Designing a nanobody against the quinol monooxygenase YgiN

How does a binder hold on to a surface that mixes oily side chains with charged ones? The site considered here, on the quinol monooxygenase YgiN from Actinomycetes, is mostly helical, with valine, leucine and phenylalanine lying among several acidic residues. Covering the nonpolar groups is favorable, but taking water away from a carboxylate costs energy unless a new partner replaces it.

The target sequence is: MTVDRGQWTLLEAQPGKGDVLAEFLRECHGLAASETGTVAWLALRLSETTFGLLATFQGEPARRVHLAGAIPAGIAHAAGELLAGEPDSRPVDILGAT

The starting nanobody is: QVQLVESGGGLVQPGGSLRLSCAASGFTLDDYIMGWFRQDPGKEREFVAALNDSIGFIAYADSVKGRFTISRDNAKNTLYLQMNNPKPEDTAVYYCARIKSLLNYDRVENVDYWGQGTQVTVSS

Computed backbone of the complex, before any changes:
Amino acid sequence: MTVDRGQWTLLEAQPGKGDVLAEFLRECHGLAASETGTVAWLALRLSETTFGLLATFQGEPARRVHLAGAIPAGIAHAAGELLAGEPDSRPVDILGAT
Amino acid sequence: QVQLVESGGGLVQPGGSLRLSCAASGFTLDDYIMGWFRQDPGKEREFVAALNDSIGFIAYADSVKGRFTISRDNAKNTLYLQMNNPKPEDTAVYYCARIKSLLNYDRVENVDYWGQGTQVTVSS
């Protein structure tokens, strides 16, 4: 099956919490590595406090498993201490991946 | 061998102060998330505070914010909890903890090492 589904998430850290959020996301990478349905999981630092996450999947069922998993739950649990606002998360179609 | 040894517990009056210490051995505490939990008899341990200030992480339970301060002394490899303006509901056994991850820093399941505990009693 092709990699044709993704989830794009923007995260904004509270002032002064950029390095904490970076380290938090490095820990999330460990969880992502054990998610068999998640083909790629990328955490991107766009600025001192702005981060992007891209997760990719072979089909919609794998995306739903990821969204119910430990990473979104962990982000939601830590949001009050780390994030300036709610995550901006949206499904995307993957038009090409190598 | 990793060990955490708490001290400084005792009786304190409301509005007073008390400082708890946790001497760490077998590891350098400044590389880790360190925390304090507390427990009433018959209840589960509950989160109080956590720190990894090398990356700027500090968190407190809502019930202690503004009154308790977590800190460390790297030269002494010692974690502290400064308890200002304690209330009778702060009466508990306080445990020093080494926490495995930021993901669930406030859950007991993410503690890999506990101290023996020190009793704090706030008179009513």

Residues are numbered sequentially along each chain, with no antibody numbering scheme. All structures and binding effects here are computed estimates, and only experiments could confirm them.

Every mutation is in the nanobody. Each mutant is built from, and compared with, the best design so far, called the parent. At the start, the nanobody meets the target through CDR2, CDR3 and a salt bridge from its framework residue K65 to target E81.

1. N104->R + Y105->T changes two neighbors in CDR3. N104 has no stable contact with the target, and Y105 only grazes target E81. The result is a large predicted loss. The mutant cannot be placed reliably on the target, so there are no new contacts to read. Either the added charge or the missing ring could be responsible, and this pair cannot separate them.

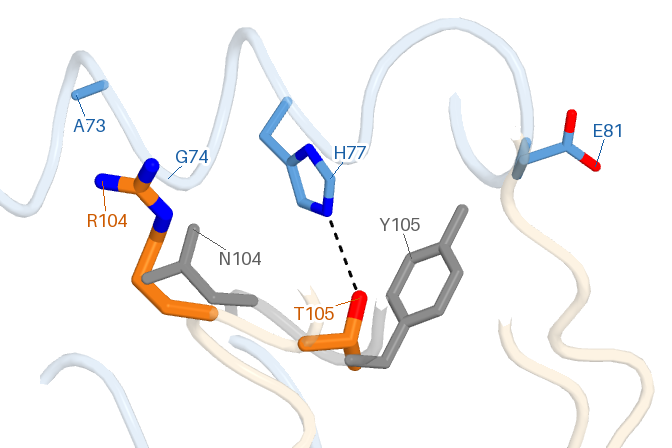
N104->R + Y105->T is shown with target A73, G74, H77 and E81, with old side chains in gray, new ones in orange and target residues in blue. Each close-up shows one of several predicted models, with close polar atoms joined by dashes; the text goes by what most predictions agree on, which may be fewer bonds.

2. Y105->K, on its own, puts a positive charge in place of the tyrosine that brushes target E81. Computed binding goes down sharply, and no dependable binding geometry emerges. A nearby acid does not guarantee a useful salt bridge. The aromatic ring probably contributes more than its light contact suggests, perhaps by shaping the loop.

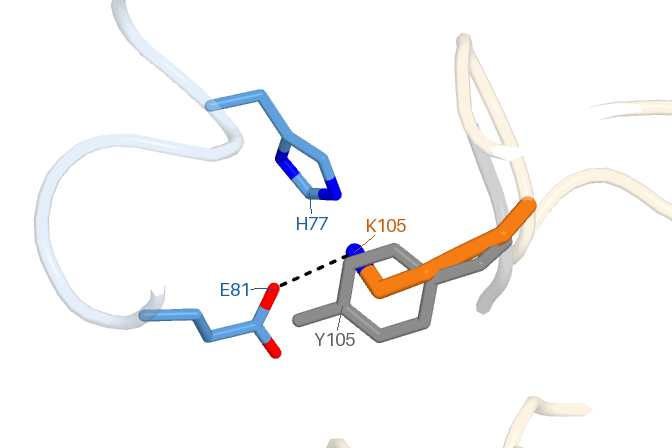
Y105->K is shown with target H77 and E81.

3. L102->N alters a CDR3 leucine that lies against target E23, F24 and E27 and forms a backbone hydrogen bond to E27. The predicted loss is large, with the complex left uncertain. Asparagine is close to leucine in size and has the same backbone, so the likely problem is a polar amide where the target offers a phenyl ring and the carbon stems of two glutamates.

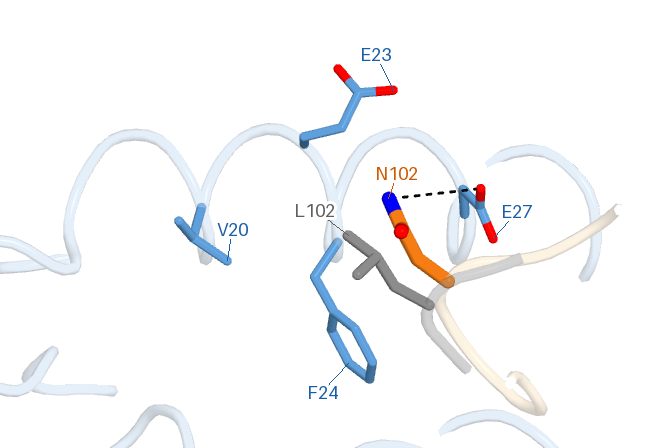
L102->N is shown with target V20, E23, F24 and E27.

4. D106->L replaces a CDR3 aspartate that rests against target H77 and hydrogen bonds to it. Computed binding falls a long way, and the mutant has no trustworthy placement. Leucine has a similar branched shape but its side chain cannot hydrogen bond, which suggests that the polar link to the histidine matters.

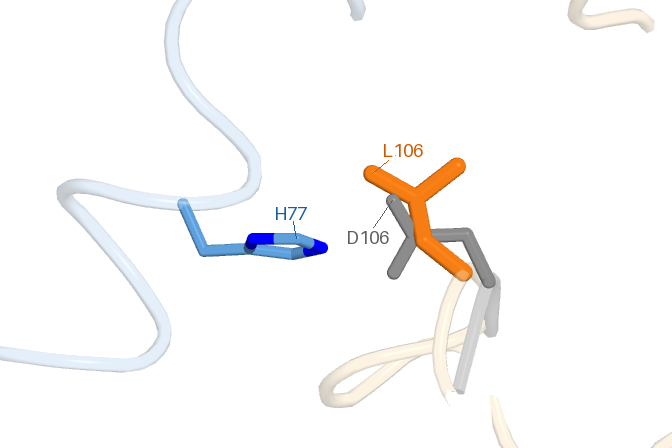
D106->L is shown with target H77.

5. G56->Y adds a large ring to CDR2, at a glycine that just reaches target K17 and V20. This brings a large predicted loss and no reliable model of the complex. There may be too little room for the ring, or the loop may need a backbone conformation that glycine adopts more easily.

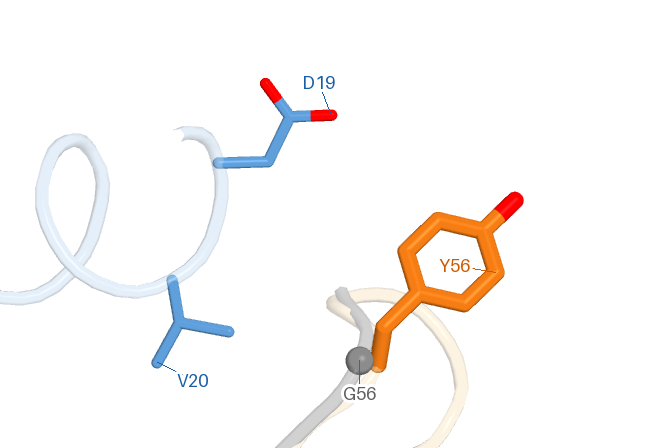
G56->Y is shown with target D19 and V20, with the mutant laid onto the parent's pose.

6. A59->E changes a small CDR2 residue that sits against target E81. Computed binding drops steeply, and the docking is uncertain. A plausible cause is repulsion between two neighboring carboxylates. The new glutamate might also compete with E81 for the nanobody's K65.

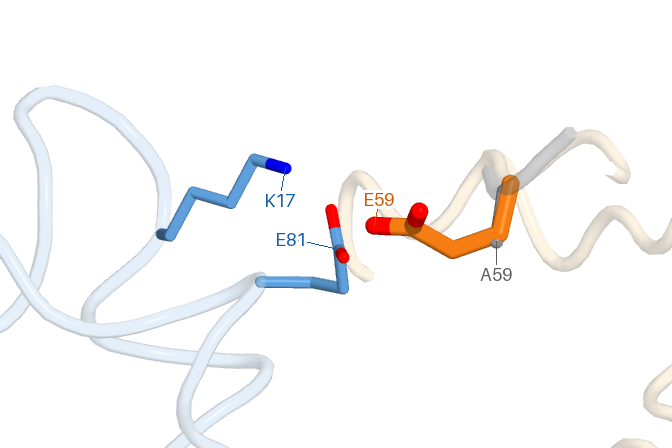
A59->E is shown with target K17 and E81.

7. N104->K places a lysine at the CDR3 position that has no lasting target contact. The outcome is a predicted loss, less severe than the earlier ones, though again without a dependable pose. Together with mutant 1, it hints that a long, positive side chain is a poor match here, despite the acidity of the site as a whole.

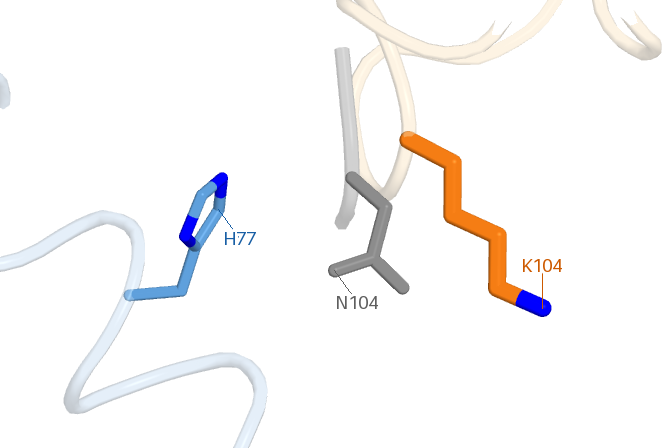
N104->K is shown with target H77.

8. L103->T shortens the CDR3 leucine that nestles among target F24, E27, C28 and L31. Computed binding goes down, and the mutant's position on the target is unresolved. This patch is largely nonpolar, so threonine probably fills too little of it while bringing a hydroxyl that is costly to bury.

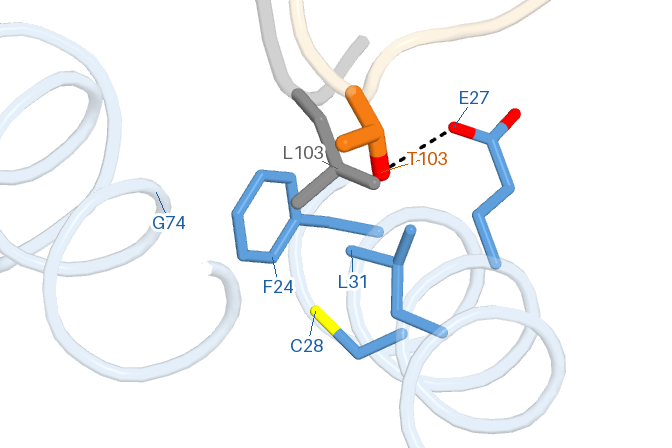
L103->T is shown with target F24, E27, C28, L31 and G74.

9. F57->Y adds a single hydroxyl to the CDR2 ring that leans on target V20. A large predicted loss follows, with no credible pose to inspect. The hydroxyl may be crowded or lack a partner, although the parent's contacts do not explain so large an effect.

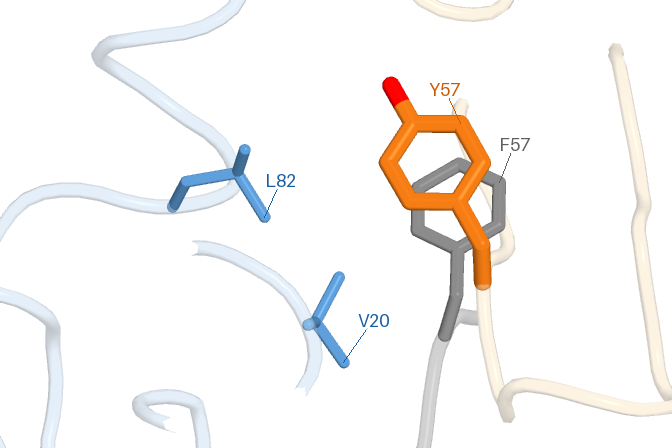
F57->Y is shown with target V20 and L82.

10. I55->H swaps a CDR2 isoleucine, in contact with target E23, for an imidazole. Computed binding goes down markedly, and the arrangement of the complex is unclear. Histidine could in principle pair with a glutamate, but the branched hydrocarbon may fit better along its carbon stem. The starting design is still the parent.

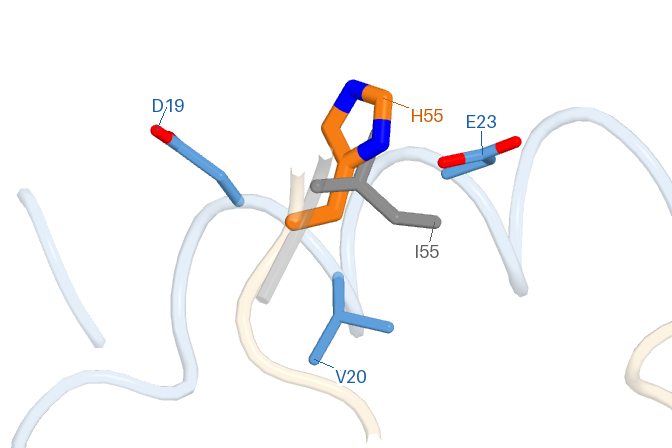
I55->H is shown with target D19, V20 and E23.

11. L103->I + N104->Y changes both the leucine touching target F24, E27, C28 and L31 and the unengaged asparagine beside it. The pair gives a large predicted gain and becomes the parent. I103 keeps the leucine's partners and adds target G74. Y104 lies against target G74 and H77 and hydrogen bonds to the G74 backbone. Nearby, the nanobody's L102 trades its packing against E27 for contact with V20. Glycine leaves an open spot on a helix, which a flat ring can plausibly cover. Neither mutation is tested alone, however, so the credit belongs to the pair.

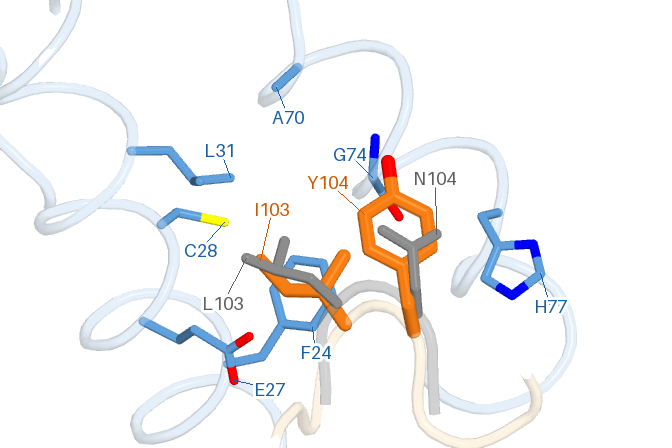
L103->I + N104->Y is shown with target F24, E27, C28, L31, A70, G74 and H77.

12. I103->F enlarges the side chain that now touches target F24, E27, C28, L31 and G74. Here computed binding goes down, and isoleucine stays. The ring reaches target A70 and I71 and gives up packing against E27, while its backbone hydrogen bonds to that glutamate and the nanobody's L102 settles against E27 again. Reaching more residues need not mean a better fit: the rigid ring may seat the loop less well than a compact aliphatic group does.

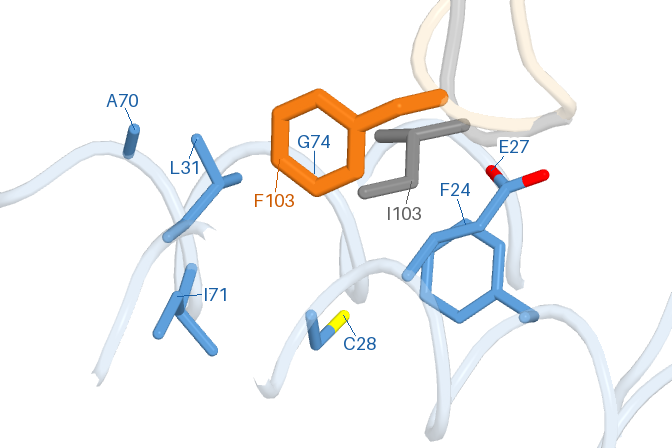
I103->F is shown with target F24, E27, C28, L31, A70, I71 and G74.

13. Y104->W replaces the tyrosine that covers target G74 and H77 and hydrogen bonds to the G74 backbone. The result is a predicted gain, and this mutant is the new parent. Tryptophan loses the hydrogen bond but keeps both contacts and extends to target A73. Its broader face probably covers this stretch of helix well enough to outweigh the lost bond.

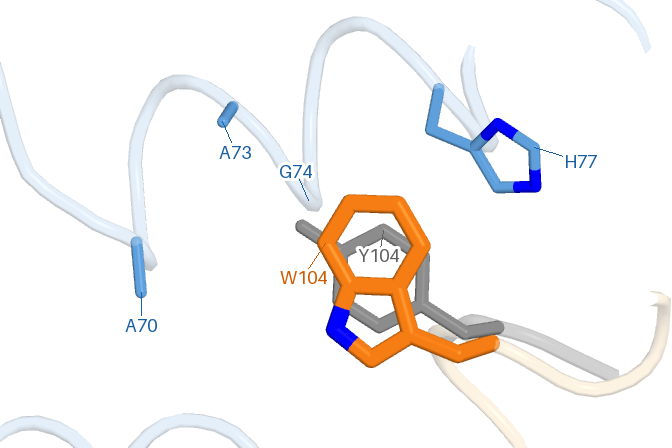
Y104->W is shown with target A70, A73, G74 and H77.

14. Y105->W changes the next ring along, which has only a glancing contact with target E81. Computed binding goes up, and W105 is carried forward with I103 and W104. The indole lies against target H77, A78 and E81, and the backbone of the nanobody's I103 gains a hydrogen bond to H77. The larger ring appears to bridge a gap that tyrosine leaves open. A need for aromatic surface here would also fit the lysine and threonine mutants.

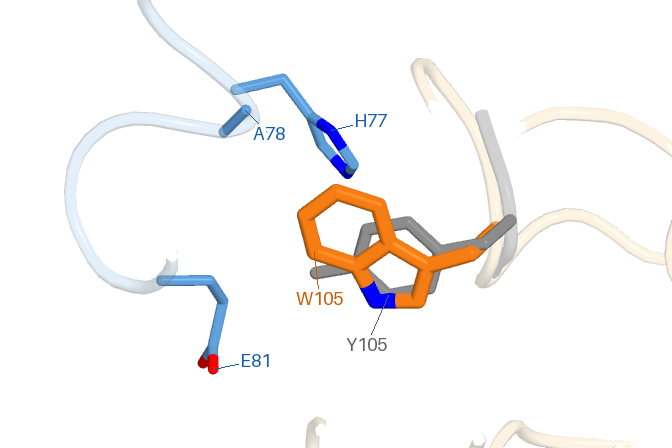
Y105->W is shown with target H77, A78 and E81.

15. W104->Y restores tyrosine at 104, now next to W105. In this parent, W104 contacts target G74 and H77. The reversal brings a predicted loss, so tryptophan is kept. Tyrosine touches the same two residues and hydrogen bonds to the backbone of target A73, but the nanobody's I103 loses contact with G74. With either neighbor at 105, ring area seems to be worth more than the hydroxyl's bond.

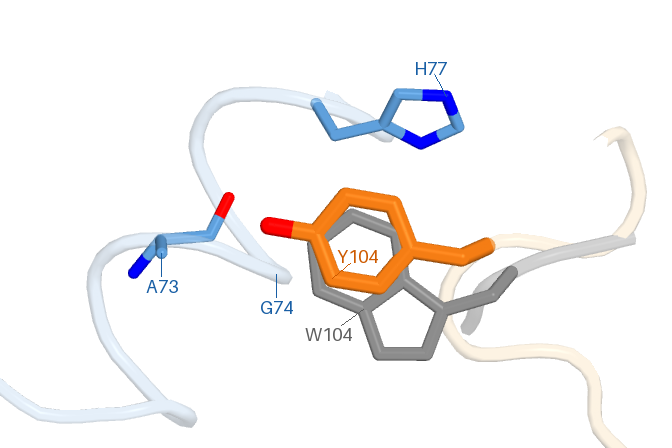
W104->Y is shown with target A73, G74 and H77.

16. I103->T alters the residue that touches target F24, E27, C28, L31 and G74 and bonds through its backbone to H77. Computed binding goes down heavily. Threonine keeps its packing only with F24, and the backbone bond switches to E27. Both side chains branch at the beta carbon, so branching alone is evidently not enough. As in mutant 8, the patch seems to need more nonpolar bulk.

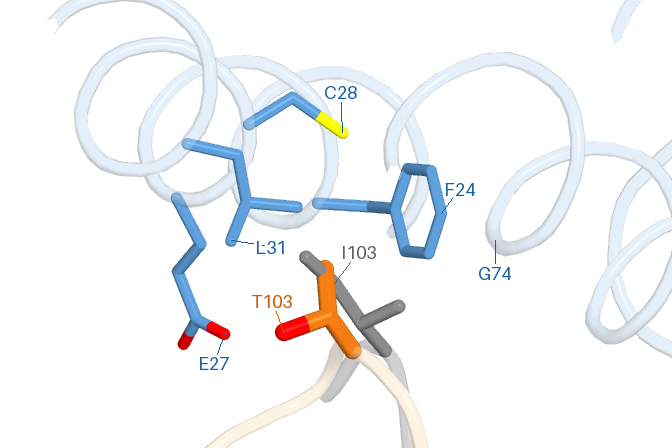
I103->T is shown with target F24, E27, C28, L31 and G74.

17. S101->G + V108->P removes a CDR3 serine that hydrogen bonds to target E27 and changes a CDR3 valine with no persistent target contact. Computed binding is essentially unchanged, and the parent is retained. G101 only skims E27, and P108 stays clear of the target. The nanobody's L102 gains packing against E27, while its I103 loses contact with G74 and moves its backbone bond from H77 to E27. The salt bridge from its K65 to target E81 also disappears. These changes may offset one another, and the separate effects of the two mutations are unknown.

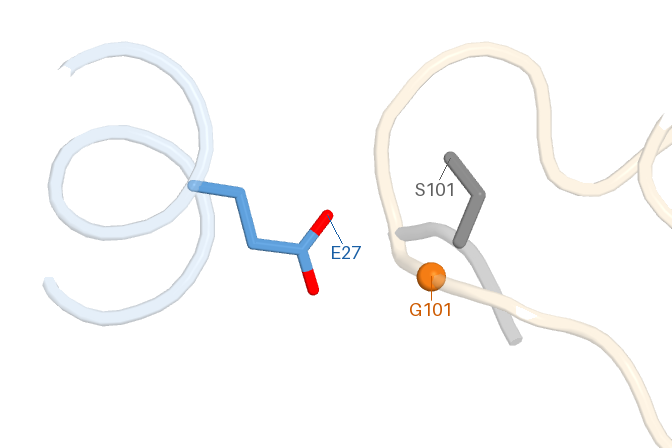
S101->G is shown with target E27.

18. S101->Y puts a bulky ring in place of the same serine, hydrogen bonded to target E27. The predicted loss is large. Tyrosine presses against E27 without that bond. The nanobody's I103 loses its packing with E27 and C28, and its backbone bond shifts from H77 to E27. Since mutant 17 tolerates glycine here, the likelier cause is bulk that unseats I103, rather than the missing serine bond alone.

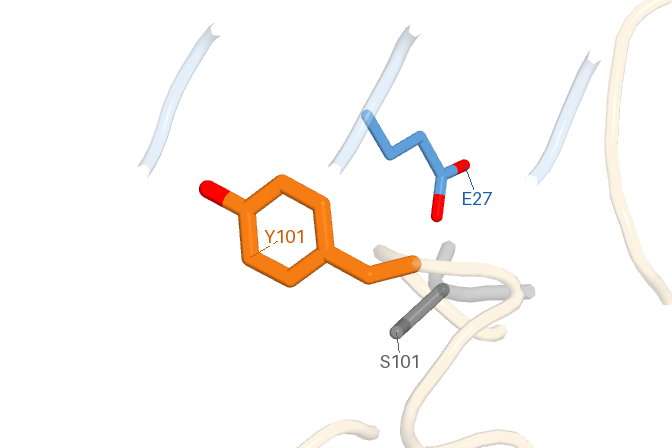
S101->Y is shown with target E27.

The best design overall is mutant 14, which differs from the start by L103->I + N104->W + Y105->W. It shows a large predicted gain over the starting nanobody, and its interface is modelled with confidence.

Its sequence is: QVQLVESGGGLVQPGGSLRLSCAASGFTLDDYIMGWFRQDPGKEREFVAALNDSIGFIAYADSVKGRFTISRDNAKNTLYLQMNNPKPEDTAVYYCARIKSLIWWDRVENVDYWGQGTQVTVSS

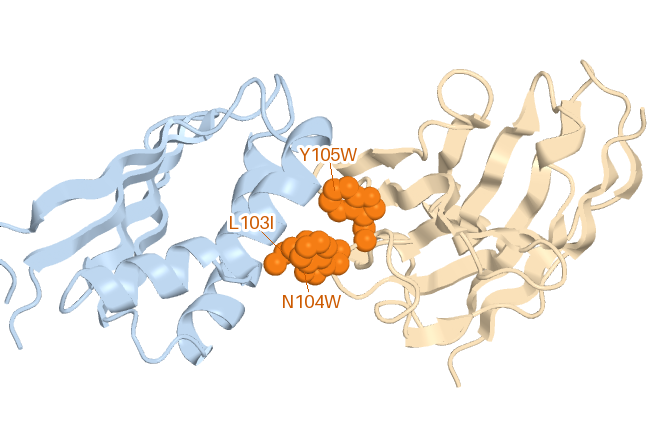
The final complex is shown with the target in pale blue, the nanobody in pale orange and the side chains that differ from the start as orange spheres.

What does this target want from a binder? The predictions favor a run of hydrophobic CDR3 side chains with polar links at either end. Leucine at nanobody position 102 covers target V20, E23 and F24. A medium-sized aliphatic residue at 103, isoleucine in the best design, fits among target F24, E27, C28, L31 and G74. Tryptophans at 104 and 105 cover the target helix from G74 and H77 to A78 and E81. On the flanks, the models favor a small residue at 101, beside target E27, and an aspartate at 106 to hydrogen bond with target H77.

In CDR2, the predictions favor keeping I55 against target V20 and E23, F57 against target V20 and L82, glycine at 56 and alanine at 59. The nanobody's K65 pairs with target E81, although one mutant loses that bridge with no net predicted cost.

The computed results argue against the polar replacements tried at nanobody positions 55, 57, 102 and 103, bulky rings at 56, 101 and 103, an acid at 59, and lysine at 104 or 105. Acidic as this site is, the predicted gains come with closer nonpolar coverage of its helices, and none comes from adding positive charge.